Designing a minibinder against an actinomycete lysozyme

The surface that the binder covers on this lysozyme from Actinomycetes is made mostly of loops, with a few side chains contributed by strands. It mixes charged groups of both signs with tyrosine, histidine and proline rings, offering partners for both salt bridges and nonpolar packing.

Target sequence: MARDRSSTRRRAGVLAAALTALTLTGTVTAAHAPLAAEAGTRGSRPKGHDVSSHQRGVDWYTARAKGARFAYVKATESTTYRNPYFTGQYDGARRAGLIRGAYHFALPNRSSGAAQAAYFVRNGGDWRADGVTLPPALDIEYNPYDKHHKCYGLSRARMVRWIRSFSDEVRRETGRRPVIYTTTNWWTACTGDTRAFAADHALWIASHGSSAGPGRLPGGWRYWTFWQHGTKGGLPGDQDLFGGSTTRLRAFARGR

Starting binder, a helical miniprotein of 63 residues: MALSRRLRKLYEENKEEFEKAFKEVKKNISKFKSREEVYEEFKKLIGIDIDPEDAFELFYYVN

A model of the two together, with the target as the first chain:
Amino acid sequence: MARDRSSTRRRAGVLAAALTALTLTGTVTAAHAPLAAEAGTRGSRPKGHDVSSHQRGVDWYTARAKGARFAYVKATESTTYRNPYFTGQYDGARRAGLIRGAYHFALPNRSSGAAQAAYFVRNGGDWRADGVTLPPALDIEYNPYDKHHKCYGLSRARMVRWIRSFSDEVRRETGRRPVIYTTTNWWTACTGDTRAFAADHALWIASHGSSAGPGRLPGGWRYWTFWQHGTKGGLPGDQDLFGGSTTRLRAFARGR
Amino acid sequence: MALSRRLRKLYEENKEEFEKAFKEVKKNISKFKSREEVYEEFKKLIGIDIDPEDAFELFYYVN
């Protein structure tokens, strides 16, 4: 009966588990390189773009051939709208080899931040640490439906609480805090230039009209992660840059 | 909420077209299901090549 080797397998399994645990501990502490170290080299930055129902079908292979490396795709708006092209756009970008994520257009006056985040995550705004999915993004900007309530009728303090409520729900459901897309003007006017998010949210800054950079950043952000720099440049939709190298972009998609 | 110099100039150069389009979009605002539908109607009505973000910033400045 040659089955007395089960004790050796148990000891080997214990040793392997111990080595695995030590390895995992070591790698967790070293996984997050700062994007800020590469923010000064615009010419080496990965190109990307963001799309919505305006673009309908997207030729992602041509976009990739033109240098696109990443995309953001509109998933939802408020709690009442889903982009009808989302699945085709989102899956198509991945098939063409782009790193992609989803974004939500906020309407803070229509429902809570948590309600809109839950709707968003349910409808394409999920995240995984797979290196091919960007963090879900909050698109928060001027009210497109009521110009007399540009900040949606919310005080600056209530706007900050709304954004926090959205962010906390996205983190609870996905494990990742959202990227915040905004303009310096909107953030200043509608949040009072709050510094409450810069430490733990990546900034996607919209600033068109200069090739040198986005100018002054709001809210205590020292660096941008994505810069939307225009609506022209050969890629479908709006034109974006990532603030680091391609290697940093993949790391960002994995978790930081 | 000040307009940039570029947007202010664009508005002044096309004032009549923007004002007409703003009024028509406002009249029908409740019919739109997404901000993309608002942008498409506004762009159609003004008849000039303008990106949606500029169009909406002008929309808020004027009214």
């Amino acid at each position: 009966m040659a089955r007395d080797r089960s004790s050796t397998r148990r000891r080997a399994g214990v040793l392997a588990a111990a080595l695995t645990a030590l390895t995992l501990t070591g790698t967790v502490t070293a996984a997050h390189a700062p994007l800020a170290a590469e923010a000064g080299t615009r010419g080496s930055r990965p190109k990307g773009h963001d799309v919505s129902s305006h673009q309908r079908g997207v030729d992602w292979y041509t976009a990739r051939a033109k240098g696109a490396r990443f995309a953001y795709v509109k998933a939802t708006e408020s709690t009442t709208y889903r982009n009808p092209y989302f699945t085709g756009q989102y899956d198509g970008a991945r098939r063409a080899g782009l790193i992609r994520g989803a974004y939500h257009f906020a309407l803070p006056n229509r429902s809570s931040g948590a309600a809109q985040a839950a709707y968003f995550v349910r409808n394409g705004g999920d995240w995984r640490a797979d290196g091919v999915t960007l963090p879900p993004a909050l698109d928060i900007e001027y009210n497109p439906y009521d110009k007399h309530h540009k900040c949606y009728g919310l005080s600056r303090a209530r706007m900050v609480r709304w954004i926090r409520s959205f962010s906390d729900e996205v983190r609870r459901e996905t494990g990742r805090r959202p990227v915040i897309y905004t303009t310096t003007n909107w953030w200043t006017a509608c949040t009072g230039d709050t510094r409450a998010f810069a430490a733990d949210h990546a900034l996607w800054i919209a600033s068109h009209g200069s090739s040198a950079g986005p100018g002054r950043l709001p809210g205590g952000w020292r660096y941008w992660t994505f810069w939307q720099h225009g609506t022209k440049g050969g890629l479908p939709g709006d034109q974006d840059l990532f603030g680091g190298s391609t290697t940093r972009l993949r790391a960002f998609a994995r978790g930081r | 909420m000040a307009l940039s110099r570029r947007l202010r100039k664009l508005y002044e150069e096309n004032k009549e077209e923007f004002e007409k389009a703003f009024k028509e979009v406002k009249k029908n605002i409740s019919k739109f299901k997404s901000r993309e539908e608002v942008y498409e109607e506004f762009k159609k009505l003004i008849g000039i090549d303008i990106d949606p973000e500029d169009a909406f910033e002008l929309f808020y400045y004027v009214n």

At the outset, helix 2 of the binder meets target residues S52, H54, K74, E77, F105 and E141. Helix 3 lies along the target loop running from Y142 to K150, and helices 1 and 2 both touch Y145 of that loop. Each round mutates the incumbent, meaning the best design so far, and is judged against it. All structures and all gains or losses in binding are computed predictions, with no measurement to confirm them.

Round 1. I29L underperforms the starting design in silico. Binder I29, in helix 1, rests against target Y145, and with leucine there the model cannot place the binder reliably. The two side chains are equal in size and similarly hydrophobic but branch at different carbons, which suggests that shape matters beside this ring.

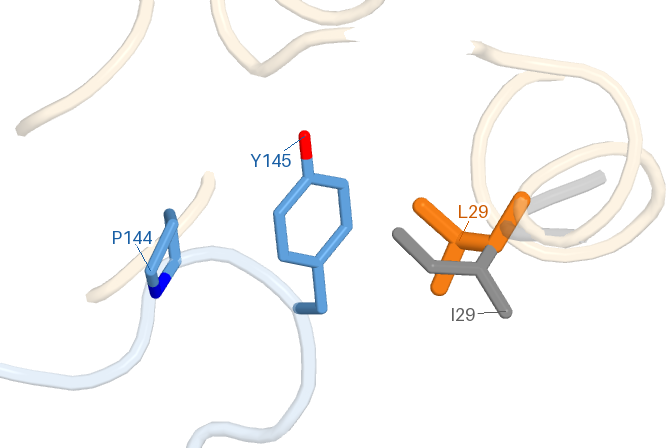
I29L beside target P144 and Y145, with the old side chain in gray, the new one in orange and target residues in blue. Here and below, any dashes link polar atoms that lie close in one sampled model; only those that persist from model to model count as bonds in the text.

Round 2. F59Y makes the design less likely to bind, by the model. Binder F59, in helix 3, lies against target K147. Tyrosine keeps the ring and adds a hydroxyl, which may be costly to bury without a partner, but the variant's position is too uncertain to check this.

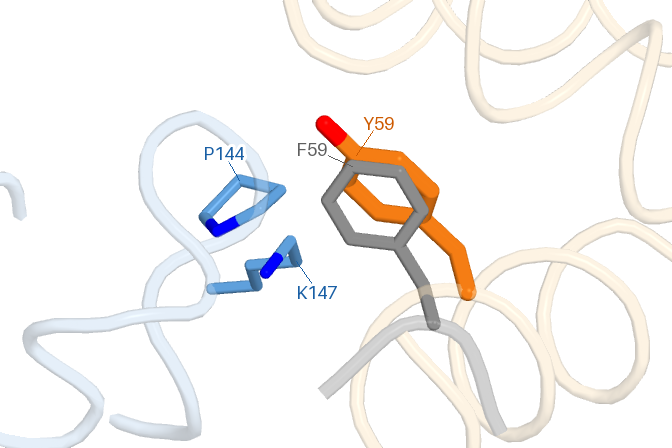
F59Y with target P144 and K147.

Round 3. R35I+E36R is far inferior by the score. In helix 2, binder R35 forms a salt bridge with target E141, contacts F105 and P144, and makes backbone hydrogen bonds to E77 and Y145. Binder E36 pairs with target K74 and sits against S52 and H54. No dependable complex emerges for the variant. Removing one charge and reversing the other would be expected to break these salt bridges, though the round cannot divide the blame.

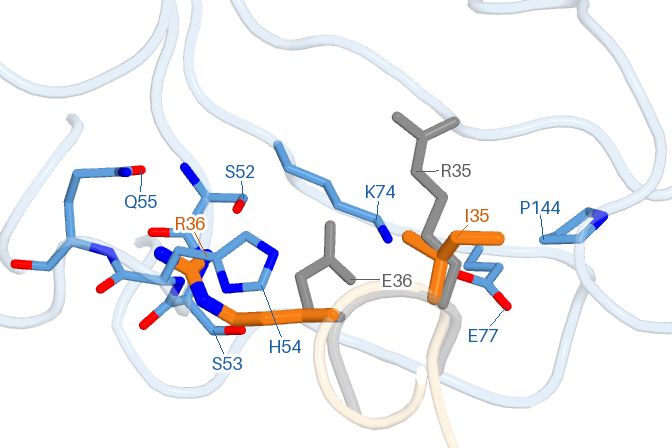
R35I+E36R laid onto the earlier design's pose, near target S52, H54, K74, E77 and P144.

Round 4. E36W+F59S underperforms by a wide margin in silico. Tryptophan puts a bulky, neutral ring where binder E36 pairs with target K74, while serine removes the ring that binder F59 lays against target K147. Either change could be responsible, and the model offers no settled arrangement in which to inspect them.

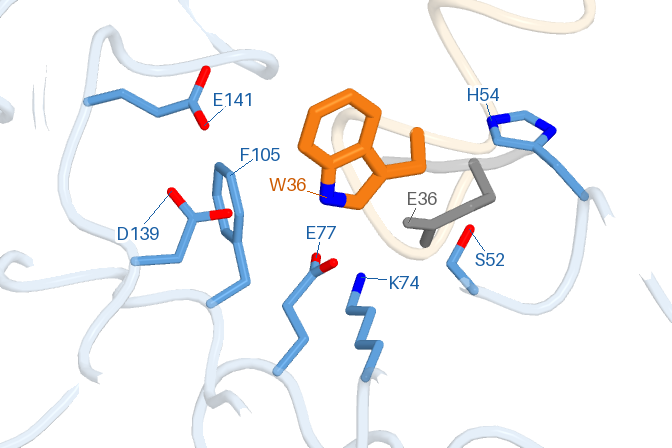
E36W superimposed on the earlier design's pose, among target S52, H54, K74, E77, F105, D139 and E141.

Round 5. With E36R alone, the design is much less likely to bind, by the model. Its placement is uncertain, but the mutation puts a positive charge where the binder's glutamate faces target K74, probably turning attraction into repulsion. Binder E36 also lies near the negatively charged target E77, and relieving that strain evidently does not compensate. This mutation suffices for a large predicted loss without R35I, so the cost of changing binder R35 remains unknown.

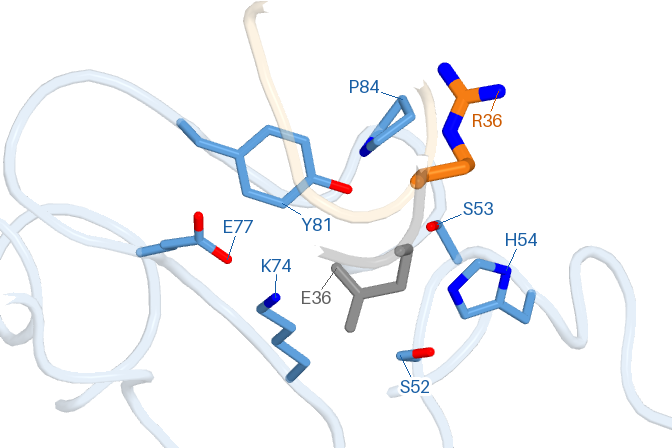
E36R with target S52, S53, H54, K74, E77 and Y81.

Round 6. Y60N+N63E is inferior to the incumbent by the score. Binder Y60, in helix 3, contacts target Y142, N143, K147 and K150 and hydrogen bonds to the backbone of N143, while the binder's terminal N63 touches target K147. The new contacts cannot be read with confidence. Glutamate might attract the nearby lysines, but asparagine offers much less packing surface than tyrosine, a plausible source of the loss.

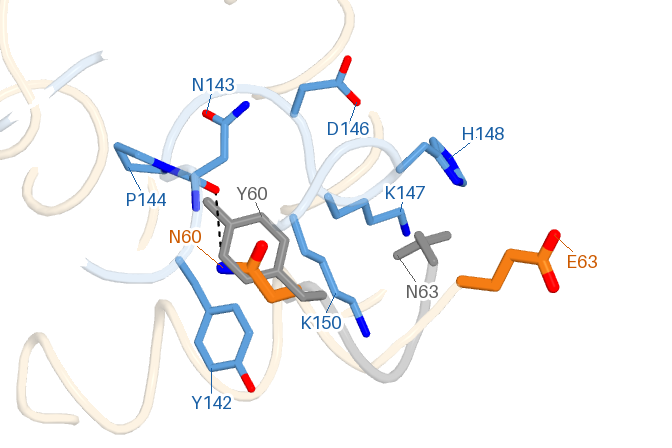
Y60N+N63E alongside target Y142, N143, K147 and K150.

Round 7. K33F heavily underperforms in silico. Binder K33, in the loop before helix 2, only grazes target E77, Y81 and Y145, and the variant has no trustworthy docking. Such light contacts do not explain so large an effect. The lysine may matter through its charge or through the conformation of its loop.

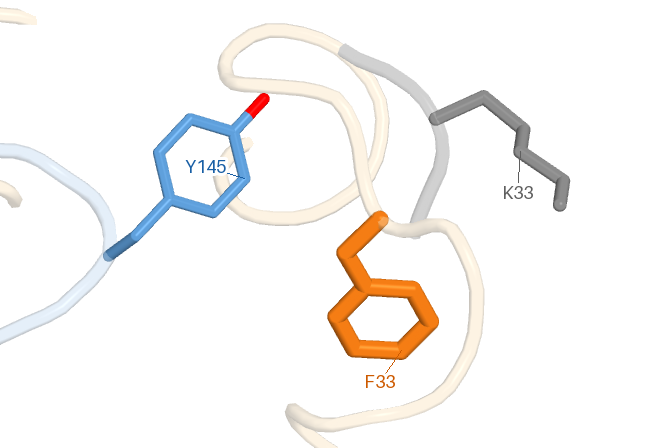
K33F laid onto the earlier design's pose, with target Y145.

Round 8. E36N is much inferior by the score. Asparagine is polar, but it is shorter than glutamate and cannot form the salt bridge to target K74, and the model again fails to settle on a complex. Since a neutral replacement also fares badly, repulsion is unlikely to be the whole story at binder position 36. The negative charge, the reach of glutamate, or both appear to matter.

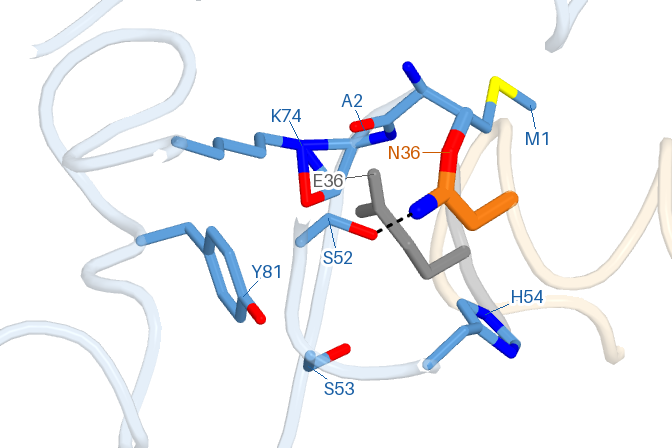
E36N near target S52, S53, H54, K74 and Y81.

Round 9. E36K+Y60F leaves the design far less likely to bind, by the model. Lysine reverses the binder's charge opposite target K74, and phenylalanine removes the hydroxyl with which binder Y60 bonds to the backbone of target N143. The resulting geometry is unreliable. Earlier results at position 36 suggest that E36K could account for the loss, but neither mutation is isolated here.

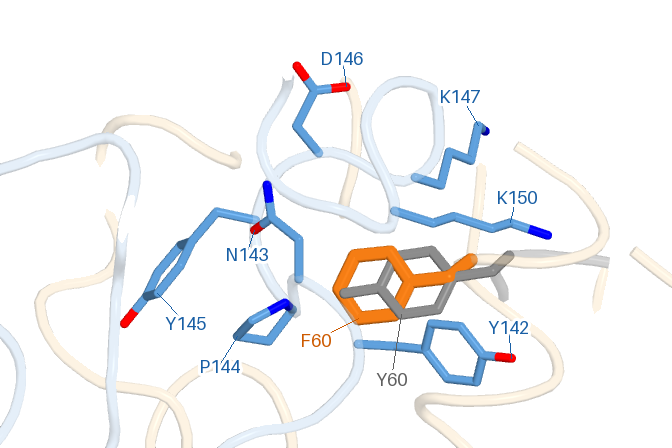
Y60F superimposed on the earlier design's pose, beside target Y142, N143, K147 and K150.

Round 10. In silico, I29Y+N63W underperforms badly. Both mutations enlarge side chains already in contact, binder I29 with target Y145 and binder N63 with target K147. Crowding is a reasonable guess, although without a well-defined complex it cannot be traced to either site.

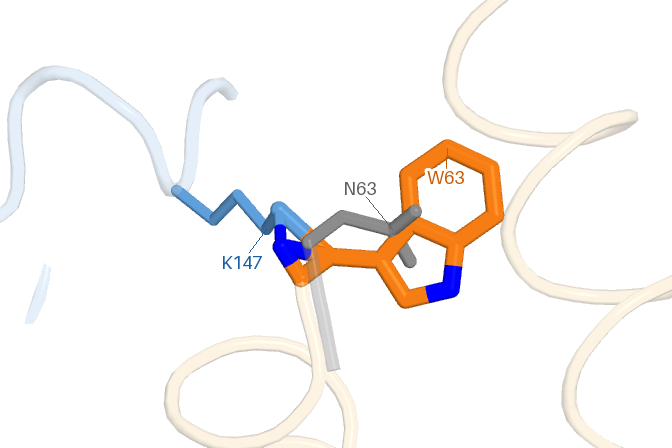
N63W with target K147.

Round 11. F56L+F59I is markedly inferior by the score. In helix 3, binder F56 rests on target P144 and binder F59 on target K147, whereas the variant finds no convincing position. Both replacements remain hydrophobic, so hydrophobicity alone seems insufficient. At one or both sites, a broad aromatic face may better suit the proline ring or the lysine's hydrocarbon chain.

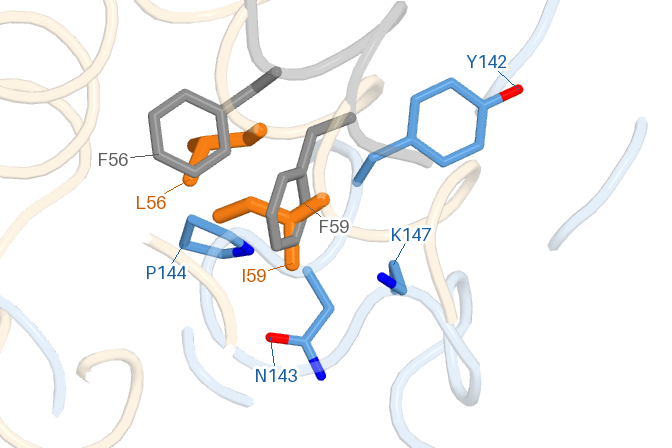
F56L+F59I laid onto the earlier design's pose, with target Y142, N143, P144 and K147.

Round 12. F42R+F59W is far superior by the score, and both mutations pass into a new incumbent. Where binder F59 contacts only target K147, W59 spreads across P144, Y145, D146 and K147 and makes a backbone hydrogen bond to K147. The binder shifts, and its R35 gains packing against target Y145. Binder position 42, in helix 2, has no persistent target contact before or after. The larger ring covering more of the loop is the likeliest explanation, but an indirect contribution from F42R cannot be excluded.

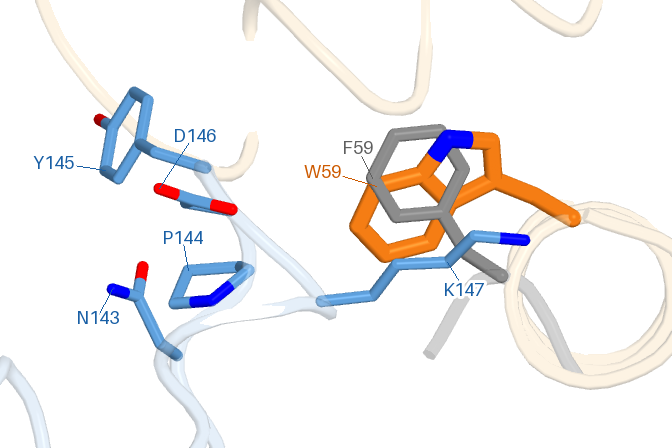
F59W with target N143, P144, Y145, D146 and K147.

Round 13. F56R greatly underperforms the new incumbent in silico. Binder F56 lies against target P144, while arginine finds no lasting partner on the target. The effect spreads: binder W59 loses target P144 and D146, and binder R35 loses its packing against target Y145. Hydrogen bonds appear from binder E36 to target S52 and from binder D51 to target T231, and binder Y60 gains contact with target N143, but these do not compensate. The phenyl ring probably helps seat W59, one helical turn away.

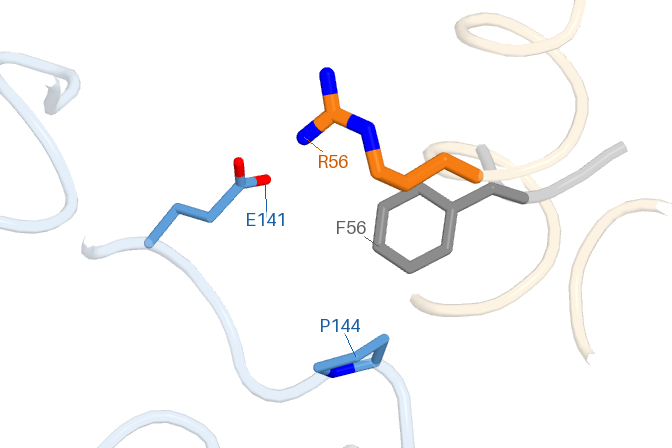
F56R with target E141 and P144.

Round 14. V38I+N63S is more likely to bind, by the model, and both mutations are carried forward. Binder position 38, in helix 2, contacts target Y145 as either valine or isoleucine. Binder N63 by now makes a backbone hydrogen bond to target K147, which serine keeps. The binder moves, and its R35 gives up packing against Y145. Isoleucine's extra carbon may fill space beside the tyrosine, but the contacts do not explain the gain or show which mutation supplies it.

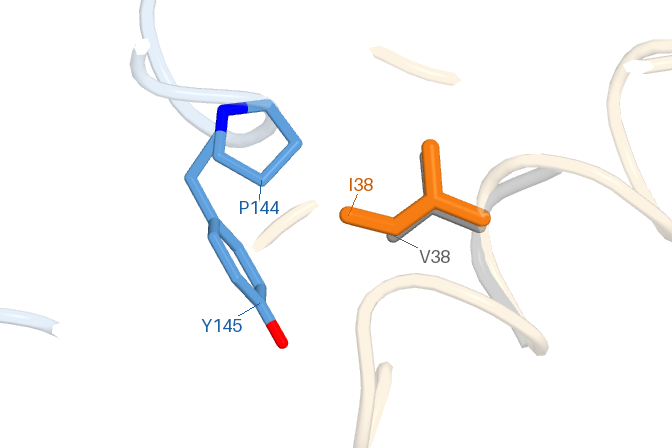
V38I beside target P144 and Y145.

Round 15. By the score, S34W is far inferior to the incumbent. Binder S34, just before helix 2, touches target Y81 and makes a backbone hydrogen bond to target Y145. With tryptophan, the model loses confidence in the complex. The ring may be too large for this close approach, and because serine often caps the start of a helix, the binder's own structure may also suffer.

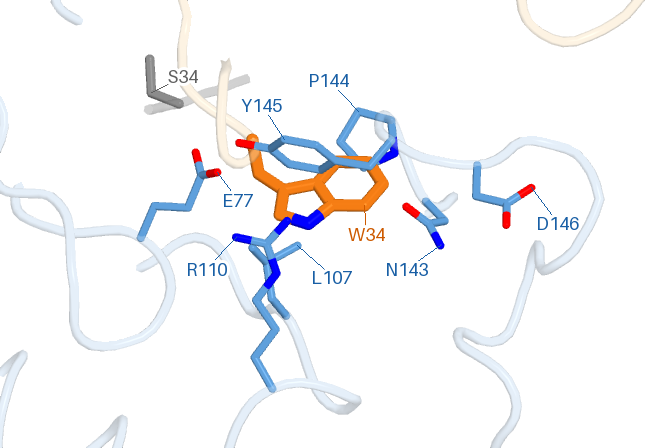
S34W superimposed on the earlier design's pose, near target E77, L107, R110, P144 and Y145.

Round 16. W59M+Y60N is much less likely to bind, by the model. In the incumbent, binder W59 covers target P144, D146 and K147, and binder Y60 covers target Y142, K147 and K150. Methionine merely brushes P144, and asparagine hardly reaches Y142 and K150. As the binder repositions, its Y39 replaces its E40 in packing against target H54, its S63 trades the backbone hydrogen bond to target K147 for simple packing, and its R6 approaches the like charge of target K232. Losing both aromatic faces appears to loosen helix 3 from the loop.

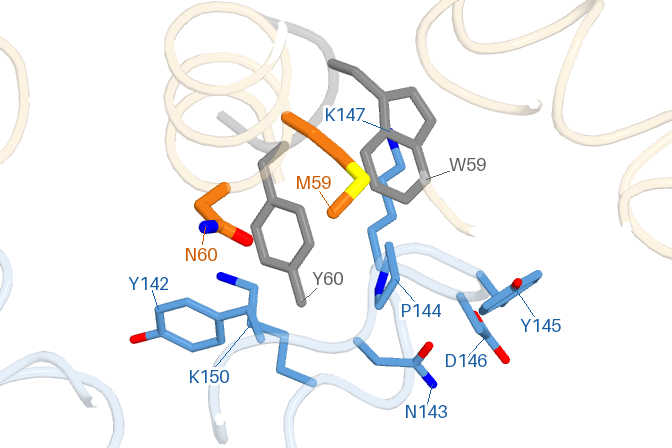
W59M+Y60N along target Y142, P144, D146, K147 and K150.

Round 17. Y60F outperforms the incumbent in silico and is kept. Phenylalanine contacts the same target residues as tyrosine, Y142, K147 and K150, with a shift in the binder's position. The starting design's hydrogen bond to target N143 is already absent from the incumbent, so removing the hydroxyl may spare the cost of burying a polar group. The result fits the idea that E36K drives the loss in round 9, although the surrounding sequence now differs.

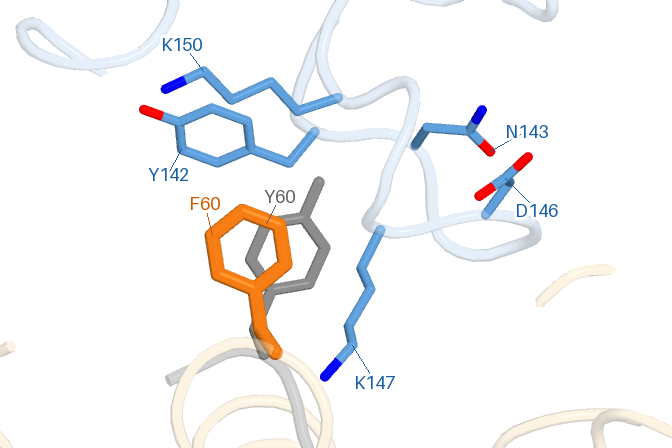
Y60F with target Y142, N143, D146, K147 and K150.

The best design overall carries V38I+F42R+F59W+Y60F+N63S. It is far superior to the starting design by the score, and its interface is predicted with confidence.

Final sequence: MALSRRLRKLYEENKEEFEKAFKEVKKNISKFKSREEIYEERKKLIGIDIDPEDAFELWFYVS

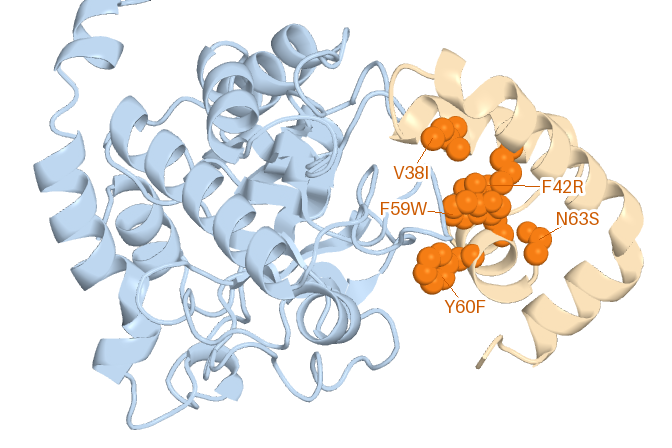
The whole final complex, with the target in pale blue, the binder in pale orange and the side chains that differ from the start as orange spheres.

The predictions favor a binder that brings matched charges on helix 2 and aromatic rings on helix 3. Binder position 36 calls for glutamate opposite target K74, as every replacement tried accompanies a large predicted loss. Beside it, binder R35 forms salt bridges with target D139 and E141 in the final model, and binder E40 hydrogen bonds to target H54, though neither is tested alone. Around target Y145, the favored design has isoleucine at binder positions 29 and 38 and a small serine at 34.

Along the target loop from Y142 to K150, the predictions favor tryptophan at binder position 59, introduced together with R42, and phenylalanine at 60, followed by a serine at 63 that hydrogen bonds to target K147. They also favor keeping binder F56, perhaps as support for W59, although it is not among the final model's main contacts. They argue against neutralizing or reversing the charge at binder position 36, placing bulky rings at 33 or 34, reshaping I29, and trading the aromatic rings of helix 3 for aliphatic, small polar or charged side chains.